Client: My target is the peptidase S59 domain of the Drosophila melanogaster nuclear pore complex protein Nup98-Nup96: RVGYYTIPSLDDLRSYLAEDGSCVVPNFTVGREGYGNVFFGKEMDVAGLNLDEIVHFRNKEIIIYPDDENKPPIGQGLNRDAQVTLDQVWPLDKTKHEAIKDPQRLLEMDWEGKLRRVCDKNDTRFIEYRPETGSWVFRVKHF

My starting binder is this nanobody: ELQLVESGGGLVQAGGSLTVSCAASGFTISRITIGWSRQAPGKERELVAGINSRGSTIYADTVKGRFTISRDNAKNTLYLQMNSLKPEDTAMYYCARLGRGKIGPDAERYWGQGTQVTVSG

Structure prediction before any mutation:
Amino acid sequence: RVGYYTIPSLDDLRSYLAEDGSCVVPNFTVGREGYGNVFFGKEMDVAGLNLDEIVHFRNKEIIIYPDDENKPPIGQGLNRDAQVTLDQVWPLDKTKHEAIKDPQRLLEMDWEGKLRRVCDKNDTRFIEYRPETGSWVFRVKHF
Amino acid sequence: ELQLVESGGGLVQAGGSLTVSCAASGFTISRITIGWSRQAPGKERELVAGINSRGSTIYADTVKGRFTISRDNAKNTLYLQMNSLKPEDTAMYYCARLGRGKIGPDAERYWGQGTQVTVSG
């Protein structure tokens, strides 16, 4: 799929392939250019994962395992502790139907505070908000 | 509108049984992972039981063998049958979607108001 990437790259993943068919990778990242990424900080086996079916970045949102029938138990596959970054997360000016990107306006409306409250409501841990890119960074315990 | 409404809580003596239920509207519980959590005064909310879209169940160790989660897909209703109740089961019981689904600035986890279960004895 266009704009999707991994770290290590798909080519570099070959160096982690063991004789038993496992592929244990530290610090695995899957992302979509311009949308965001998900970072998995612990070693995990990525062998057999169909990332095209599992990971979906859309504007301001991510869905991991959209088909619940294919979602593994917590701690397996990609259903685990991760750091999520969503890019271009700006509030909408309802009158003009355009994003509010001006740092002064974002501060005056306390947009970061709203994002912190969303994290609290959804049992995620807020890490940071970067207004220049609209990047909202938080940790989830599972998907 | 999305709603979860718990009912069936009450006062029961130790060793007794009670069934709580959760009626869902605005979404189909057979397509998600849904379950029960409980919160006793002064304690953190803890997962009690869950059931996924395939019907597979999980239970907290403290309730395994005594509690049974089930659902009626035709009524879009989740149940928790609680047997051999103990005073430490006293808590507010909530049903909730356990998976995250869409994650973003407009995403919200939905909780019901809860139903109180009090076990005396």

How does it sit on the target?

Consultant: It has no reliable predicted placement. All the structures and binding changes we discuss are computed rather than measured. Residues are numbered sequentially along each chain, without an antibody numbering scheme.

Client: The first design changes the binder with S53V in CDR2 and G99S, D106E and R109F in CDR3. Does predicted binding rise?

Consultant: Yes, slightly, and this becomes the current lead. V53 rests against target D68 and E69, and S99 hydrogen-bonds to D68. F109 lies against target N122 and bonds to it through its own backbone, while E106 finds no steady partner. The new contacts may settle the binder, but no single change can take the credit.

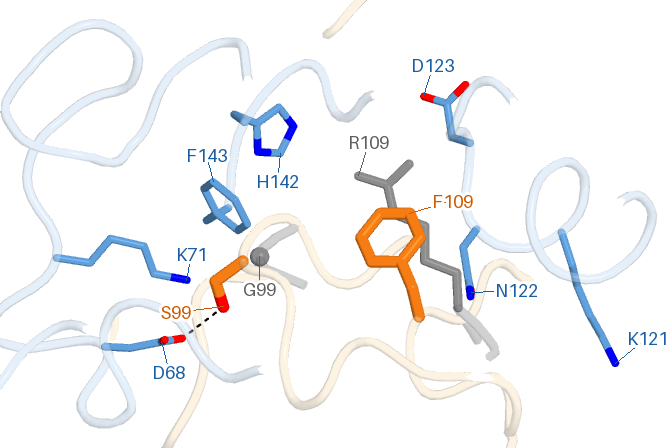
R109F and G99S near target D68, K71 and N122, with old side chains gray, new ones orange and target residues blue. Only one of the repeated predictions is pictured each time, with dashes for its possible hydrogen bonds; some don't hold up in repeat predictions, and the text doesn't count them.

Client: Binder I32, in CDR1, only grazes target D68. Take I32Y with V53E, S99H and F109D, replacing those partners of target D68, E69 and N122. Which is predicted to bind more tightly, this or the current lead?

Consultant: The current lead. The variant cannot be placed reliably. Glutamate beside two target acids may be repelled, though any of the changes could contribute.

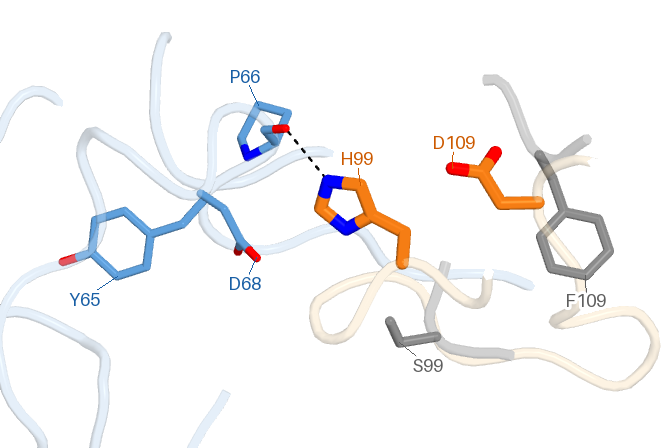
S99H and F109D with target Y65, P66 and D68, the old binder overlaid on the new pose.

Client: Binder R54 hydrogen-bonds to the backbone of target E69, and binder A107 brushes target N122. What happens with R54G and A107P plus the reversions V53S and S99G?

Consultant: Predicted binding gets weaker, and the pose becomes uncertain. Stripping several side chains from target D68 and E69 at once is a plausible cause.

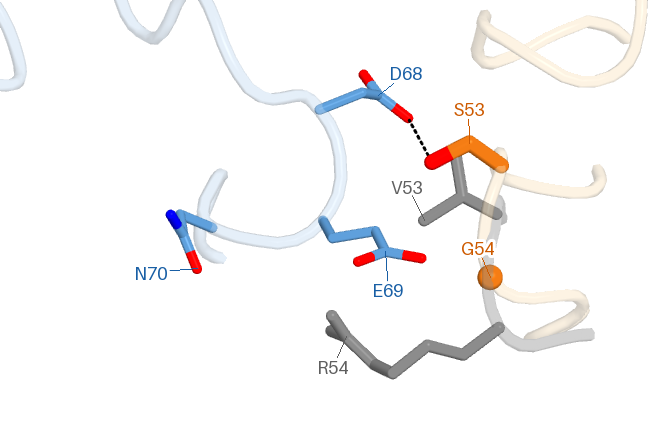
V53S and R54G near target D68, E69 and N70.

Client: L98 in CDR3 lightly touches target H142 and F143. Does binding rise after L98S?

Consultant: No, it is predicted to stay flat, so the current lead stands. The variant has no dependable pose, however, which makes this weak evidence that the leucine is dispensable.

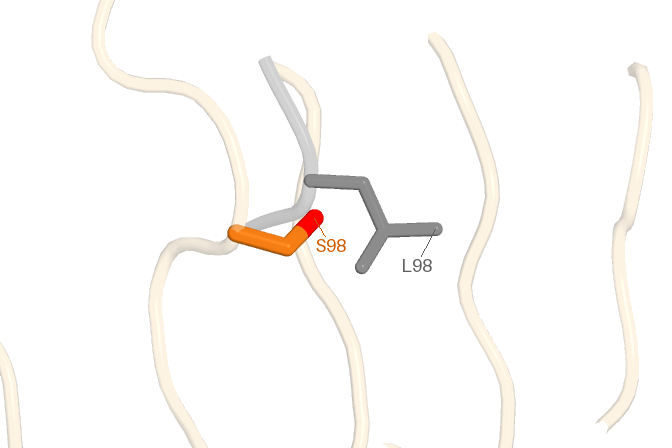
L98S, with no target residue close enough to draw.

Client: In CDR3, R100 bonds to the target backbone at N122, D123 and H142, P105 sits against target K60, V89 and W136, and E108 skims target N122. How does R100E, P105L and E108N, with V53N beside target D68, compare with the current lead?

Consultant: The current lead has the stronger predicted binding, and the variant has no clear placement. I suspect R100E, since glutamate cannot donate hydrogen bonds as arginine does, but its effect isn't isolated.

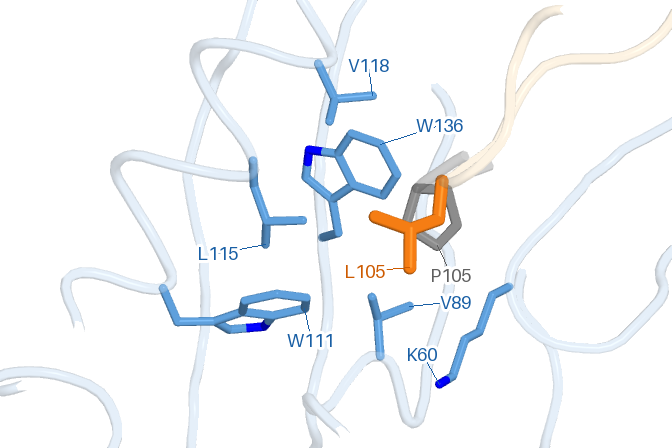
P105L among target K60, V89, W111 and W136.

Client: What happens with V53N alone, replacing the valine against target D68 and E69?

Consultant: Nothing really; predicted binding is roughly unchanged, and valine stays. N53 hardly reaches target E69, but binder N52 gains a hydrogen bond to it, and R54 trades its bond there for a salt bridge. Binder T33 bonds to target D68, while F109 leaves target N122. The gains and losses may cancel.

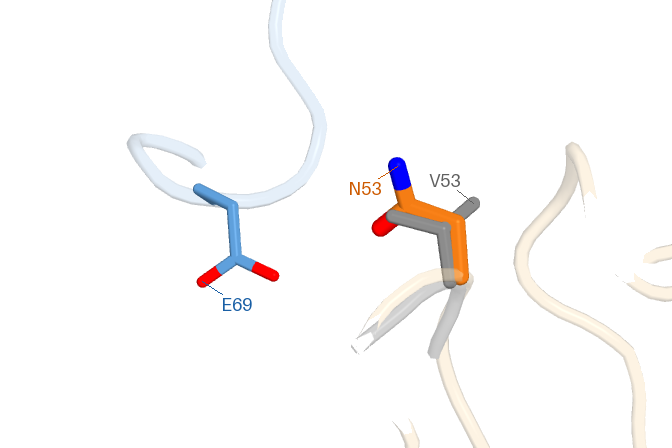
V53N near target E69, the old binder overlaid on the new pose.

Client: K102 in CDR3 lies against target E61 and I63. Does binding rise with K102Y plus R54K, P105V and F109T, which replace partners of target E69, W136 and N122, respectively?

Consultant: No, it is predicted to fall. With several contact sites altered and no trustworthy pose, the cause remains open.

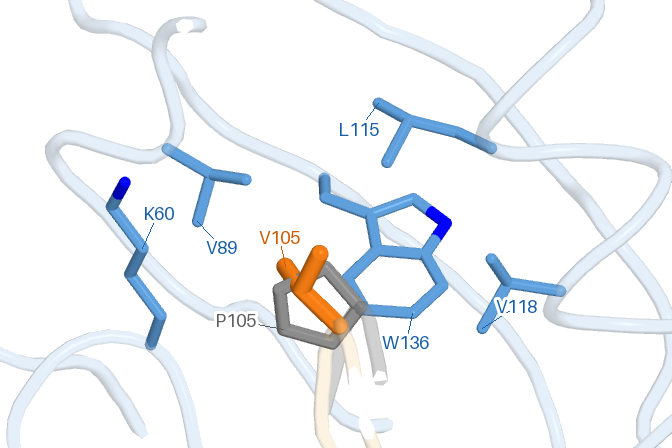
P105V near target K60, V89 and W136.

Client: Compare I32T, at the CDR1 residue grazing target D68, with the current lead. Which binds more tightly?

Consultant: The I32T variant, by prediction, and it becomes the current lead. T32 hydrogen-bonds to target D68, and binder S99 gains a bond to target K71. A small side chain with a hydroxyl probably suits this charged patch better than isoleucine does.

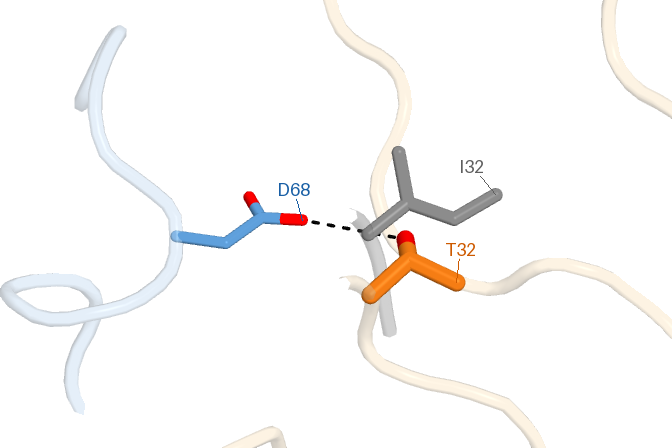
I32T beside target D68.

Client: N52 in CDR2 makes only glancing contact with target K71. What happens with N52T?

Consultant: Modelled binding gets weaker. T52 has no steady contact, and its neighbors suffer: V53 leaves target D68, and R54 loses its bond to target E69. Framework R45 also loses its bond to target K141, although binder E44 gains a salt bridge there. Asparagine may help position CDR2.

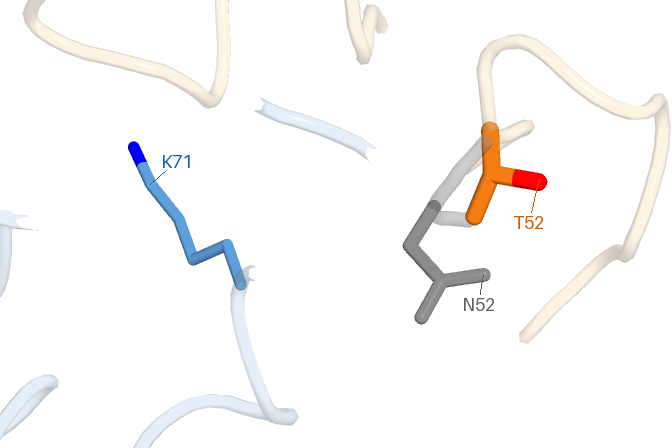
N52T near target K71.

Client: Binder P105 now rests against target K60 and W136. Does binding rise after P105L alone?

Consultant: No, the prediction is that it probably falls, so proline stays. Leucine reaches the hydrophobic target residues V89, W111 and W136, but binder S99 loses its bond to target K71, and F109 its bond to target N122. Those losses may offset the added packing.

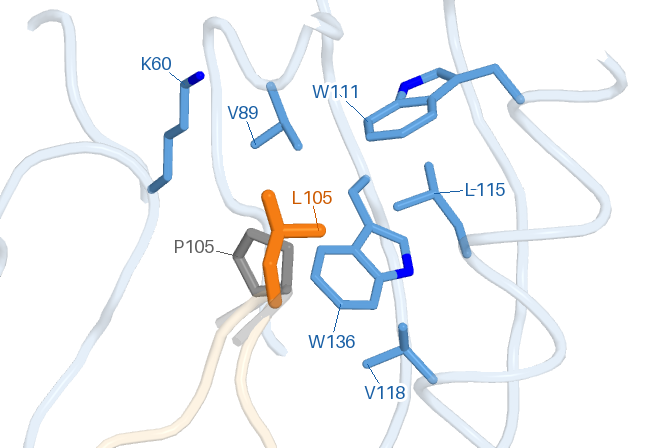
P105L among target V89, W111 and W136.

Client: In CDR2, S56 has no steady contact and I58 leans on target I74. Combine S56E and I58N with P105L and E108R, at the positions touching target W136 and N122. Which binds more tightly, this or the current lead?

Consultant: The variant, by a large predicted margin, and it becomes the current lead. E56 meets target P73, N58 keeps the contact with target I74, and L105 again reaches target V89, W111 and W136. The backbone of R108 bonds to target N122. Binder N52 also bonds to the backbone of target K71, and R100 settles against target H142. Since P105L alone probably hurts, the gain seems to need its companions, though their shares are unknown.

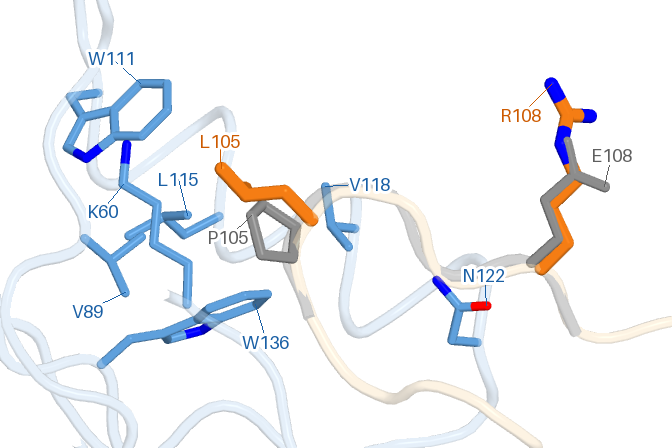
P105L and E108R with target V89, W111, N122 and W136.

Client: Binder F109 lies against target N122 and D123, its backbone bonding to N122. What happens with F109P?

Consultant: Predicted binding gets much weaker. P109 holds no steady contact, and despite some new contacts elsewhere, binder N52, N58 and R100 lose interactions with target K71, I74 and F143. Proline lacks both the aromatic ring and a backbone NH, and its rigidity may distort CDR3.

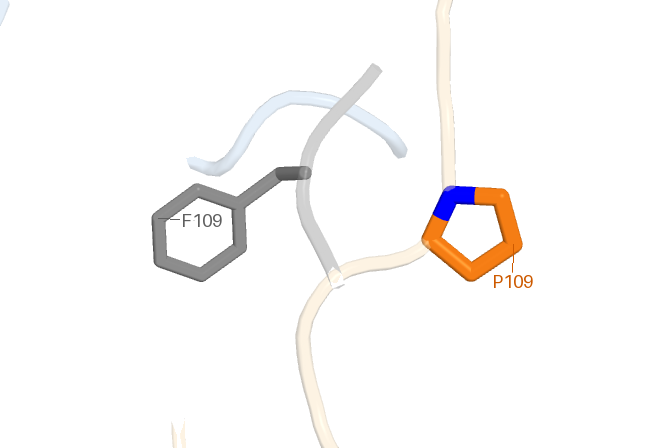
F109P, the old binder overlaid on the new pose, with no target residue close enough to draw.

Client: Does binding rise after N52A, S99E, R100L and K102V? The old residues contact target K71, D68, F143 and E61, respectively.

Consultant: No, it falls sharply in the prediction, leaving no reliable pose. The changes remove several hydrogen-bonding groups and may put an acid next to target D68. Either could be costly.

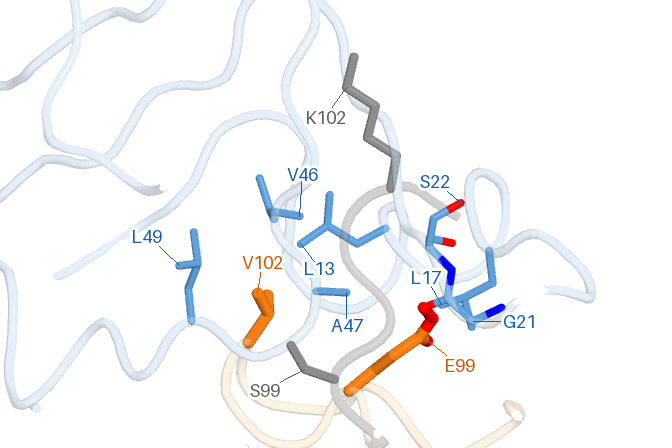
S99E and K102V with target L13, L17 and V46, the old binder overlaid on the new pose.

Client: G104 in CDR3 just brushes target K60, L86, V118 and W136. Which binds more tightly, G104E or the current lead?

Consultant: Neither; the predictions look equivalent, and glycine stays. E104 lies against target E61, with which binder K102 now forms a salt bridge. A backbone bond to target N122 passes from binder F109 to A107. The loop seems to accommodate glutamate by trading contacts.

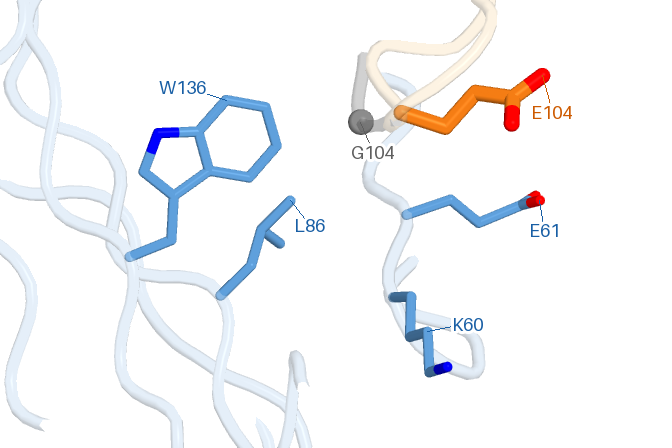
G104E near target K60, E61, L86 and W136.

Client: What happens with V53S, N58K, K102Y and A107P? The old residues touch target D68, I74, E61 and, faintly, N122, respectively.

Consultant: Computed binding gets weaker, and the binder shifts. S53 bonds to target D123, K58 forms a salt bridge with target D120, and Y102 meets target I63 and P66. But binder T32, R45 and L47 lose their holds on target D68, K141 and I74. The new contacts apparently don't repay those losses.

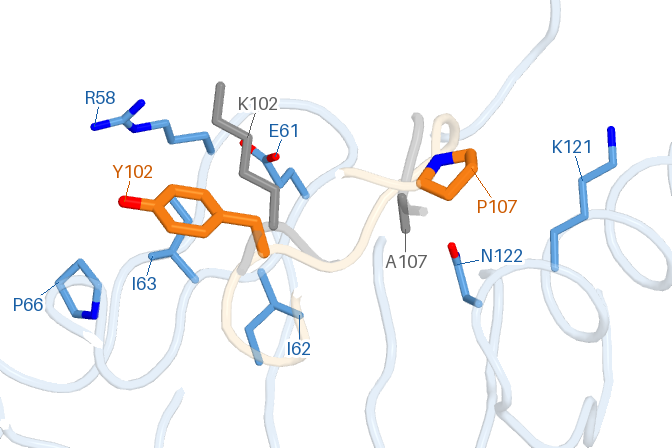
K102Y and A107P with target I63, P66, K121 and N122.

Client: Binder R31 grazes target D68, T32 bonds to it, and R54 bonds to the target backbone at E69 and K71. Binder K102 sits near the like-charged target R58. Does binding rise after R31K, T32V, R54K and K102R?

Consultant: No, predicted binding stays flat, and the current lead stands. R102 forms a salt bridge with target E61, but K31, V32 and K54 make only faint contact, and binder S99 loses its bond to target K71. The bridge, with extra packing by binder L47 and V53, may balance the lost hydrogen bonds.

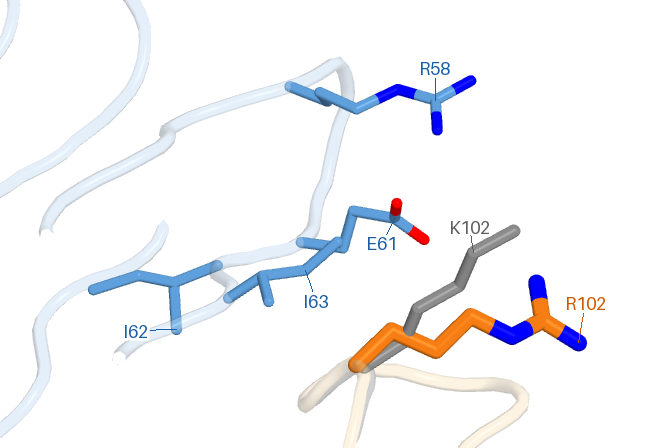
K102R near target R58, E61 and I63.

Client: I103 in CDR3 pairs backbones with target I62 and nestles against target I62, F138 and F143, while binder G101 skims target I62 and I63. How does G101M and I103E, with N52S and V53N beside target K71 and D68, compare with the current lead?

Consultant: The current lead is predicted to bind far more tightly, and the variant has no dependable placement. A charge in the hydrophobic site of binder I103 is a likely cause, though the other changes may add to it.

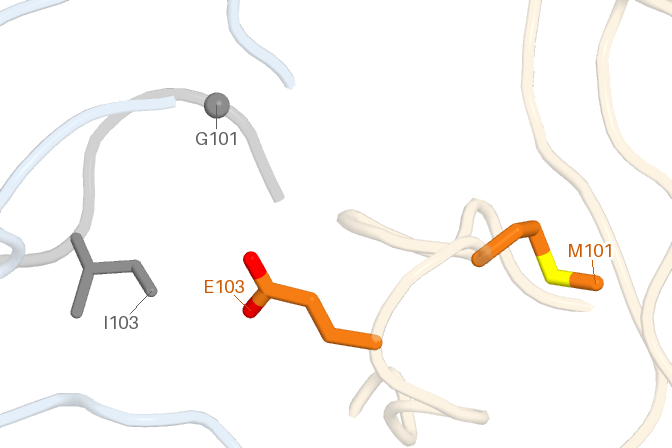
I103E and G101M, the old binder overlaid on the new pose, with no target residue close enough to draw.

Client: Binder S99 hydrogen-bonds to target D68 and K71. What happens with S99I alone?

Consultant: Predicted binding gets much weaker, and no clear pose remains. Isoleucine lacks the hydroxyl and probably forces nonpolar bulk into a tight, charged site.

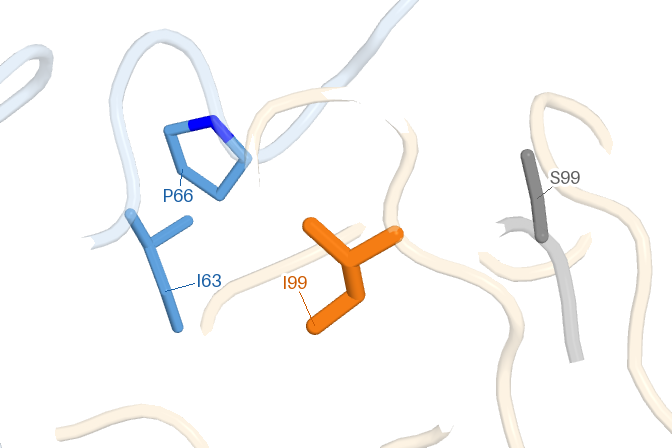
S99I with target I63 and P66, the old binder overlaid on the new pose.

Client: Which design is best overall?

Consultant: The current lead, carrying I32T, S53V, S56E, I58N, G99S, P105L, D106E, E108R and R109F. It has a confidently modelled interface and far better predicted binding than the start. Its sequence is: ELQLVESGGGLVQAGGSLTVSCAASGFTISRTTIGWSRQAPGKERELVAGINVRGETNYADTVKGRFTISRDNAKNTLYLQMNSLKPEDTAMYYCARLSRGKIGLEARFYWGQGTQVTVSG

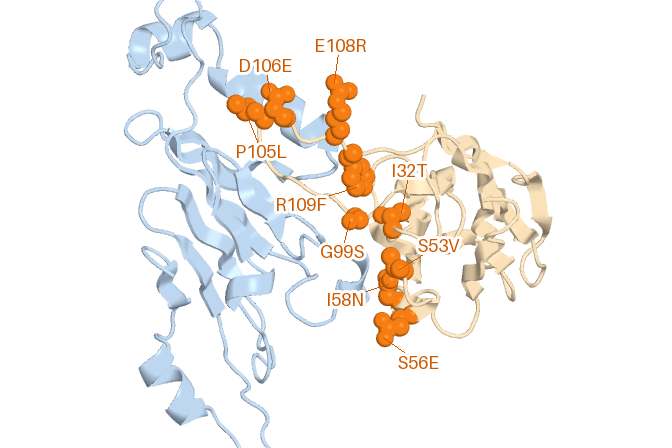
The whole final complex, target pale blue and binder pale orange, with side chains that differ from the start as orange spheres.

Client: So what does this target want from a binder?

Consultant: Around target D68 and K71, the predictions favor small hydrogen-bonding side chains: binder T32, N52 and S99, each supported by a single-change design. They also favor keeping binder F109 against target N122 and D123.

Contacts and combined changes suggest the rest. Binder R100 supplies hydrogen bonds to the target backbone, and hydrophobic I103 fits against target I62, F138 and F143. Binder L105 covers target V89, W111 and W136, but is favored only alongside E56, N58 and R108. Binder positions 53 and 104 have some latitude, accepting asparagine and glutamate, respectively.

The predictions argue against isoleucine at binder position 99, threonine at 52 and proline at 109 and, less directly, against acids at 99, 100 and 103. They favor preserving the existing network of contacts over adding a salt bridge at its expense.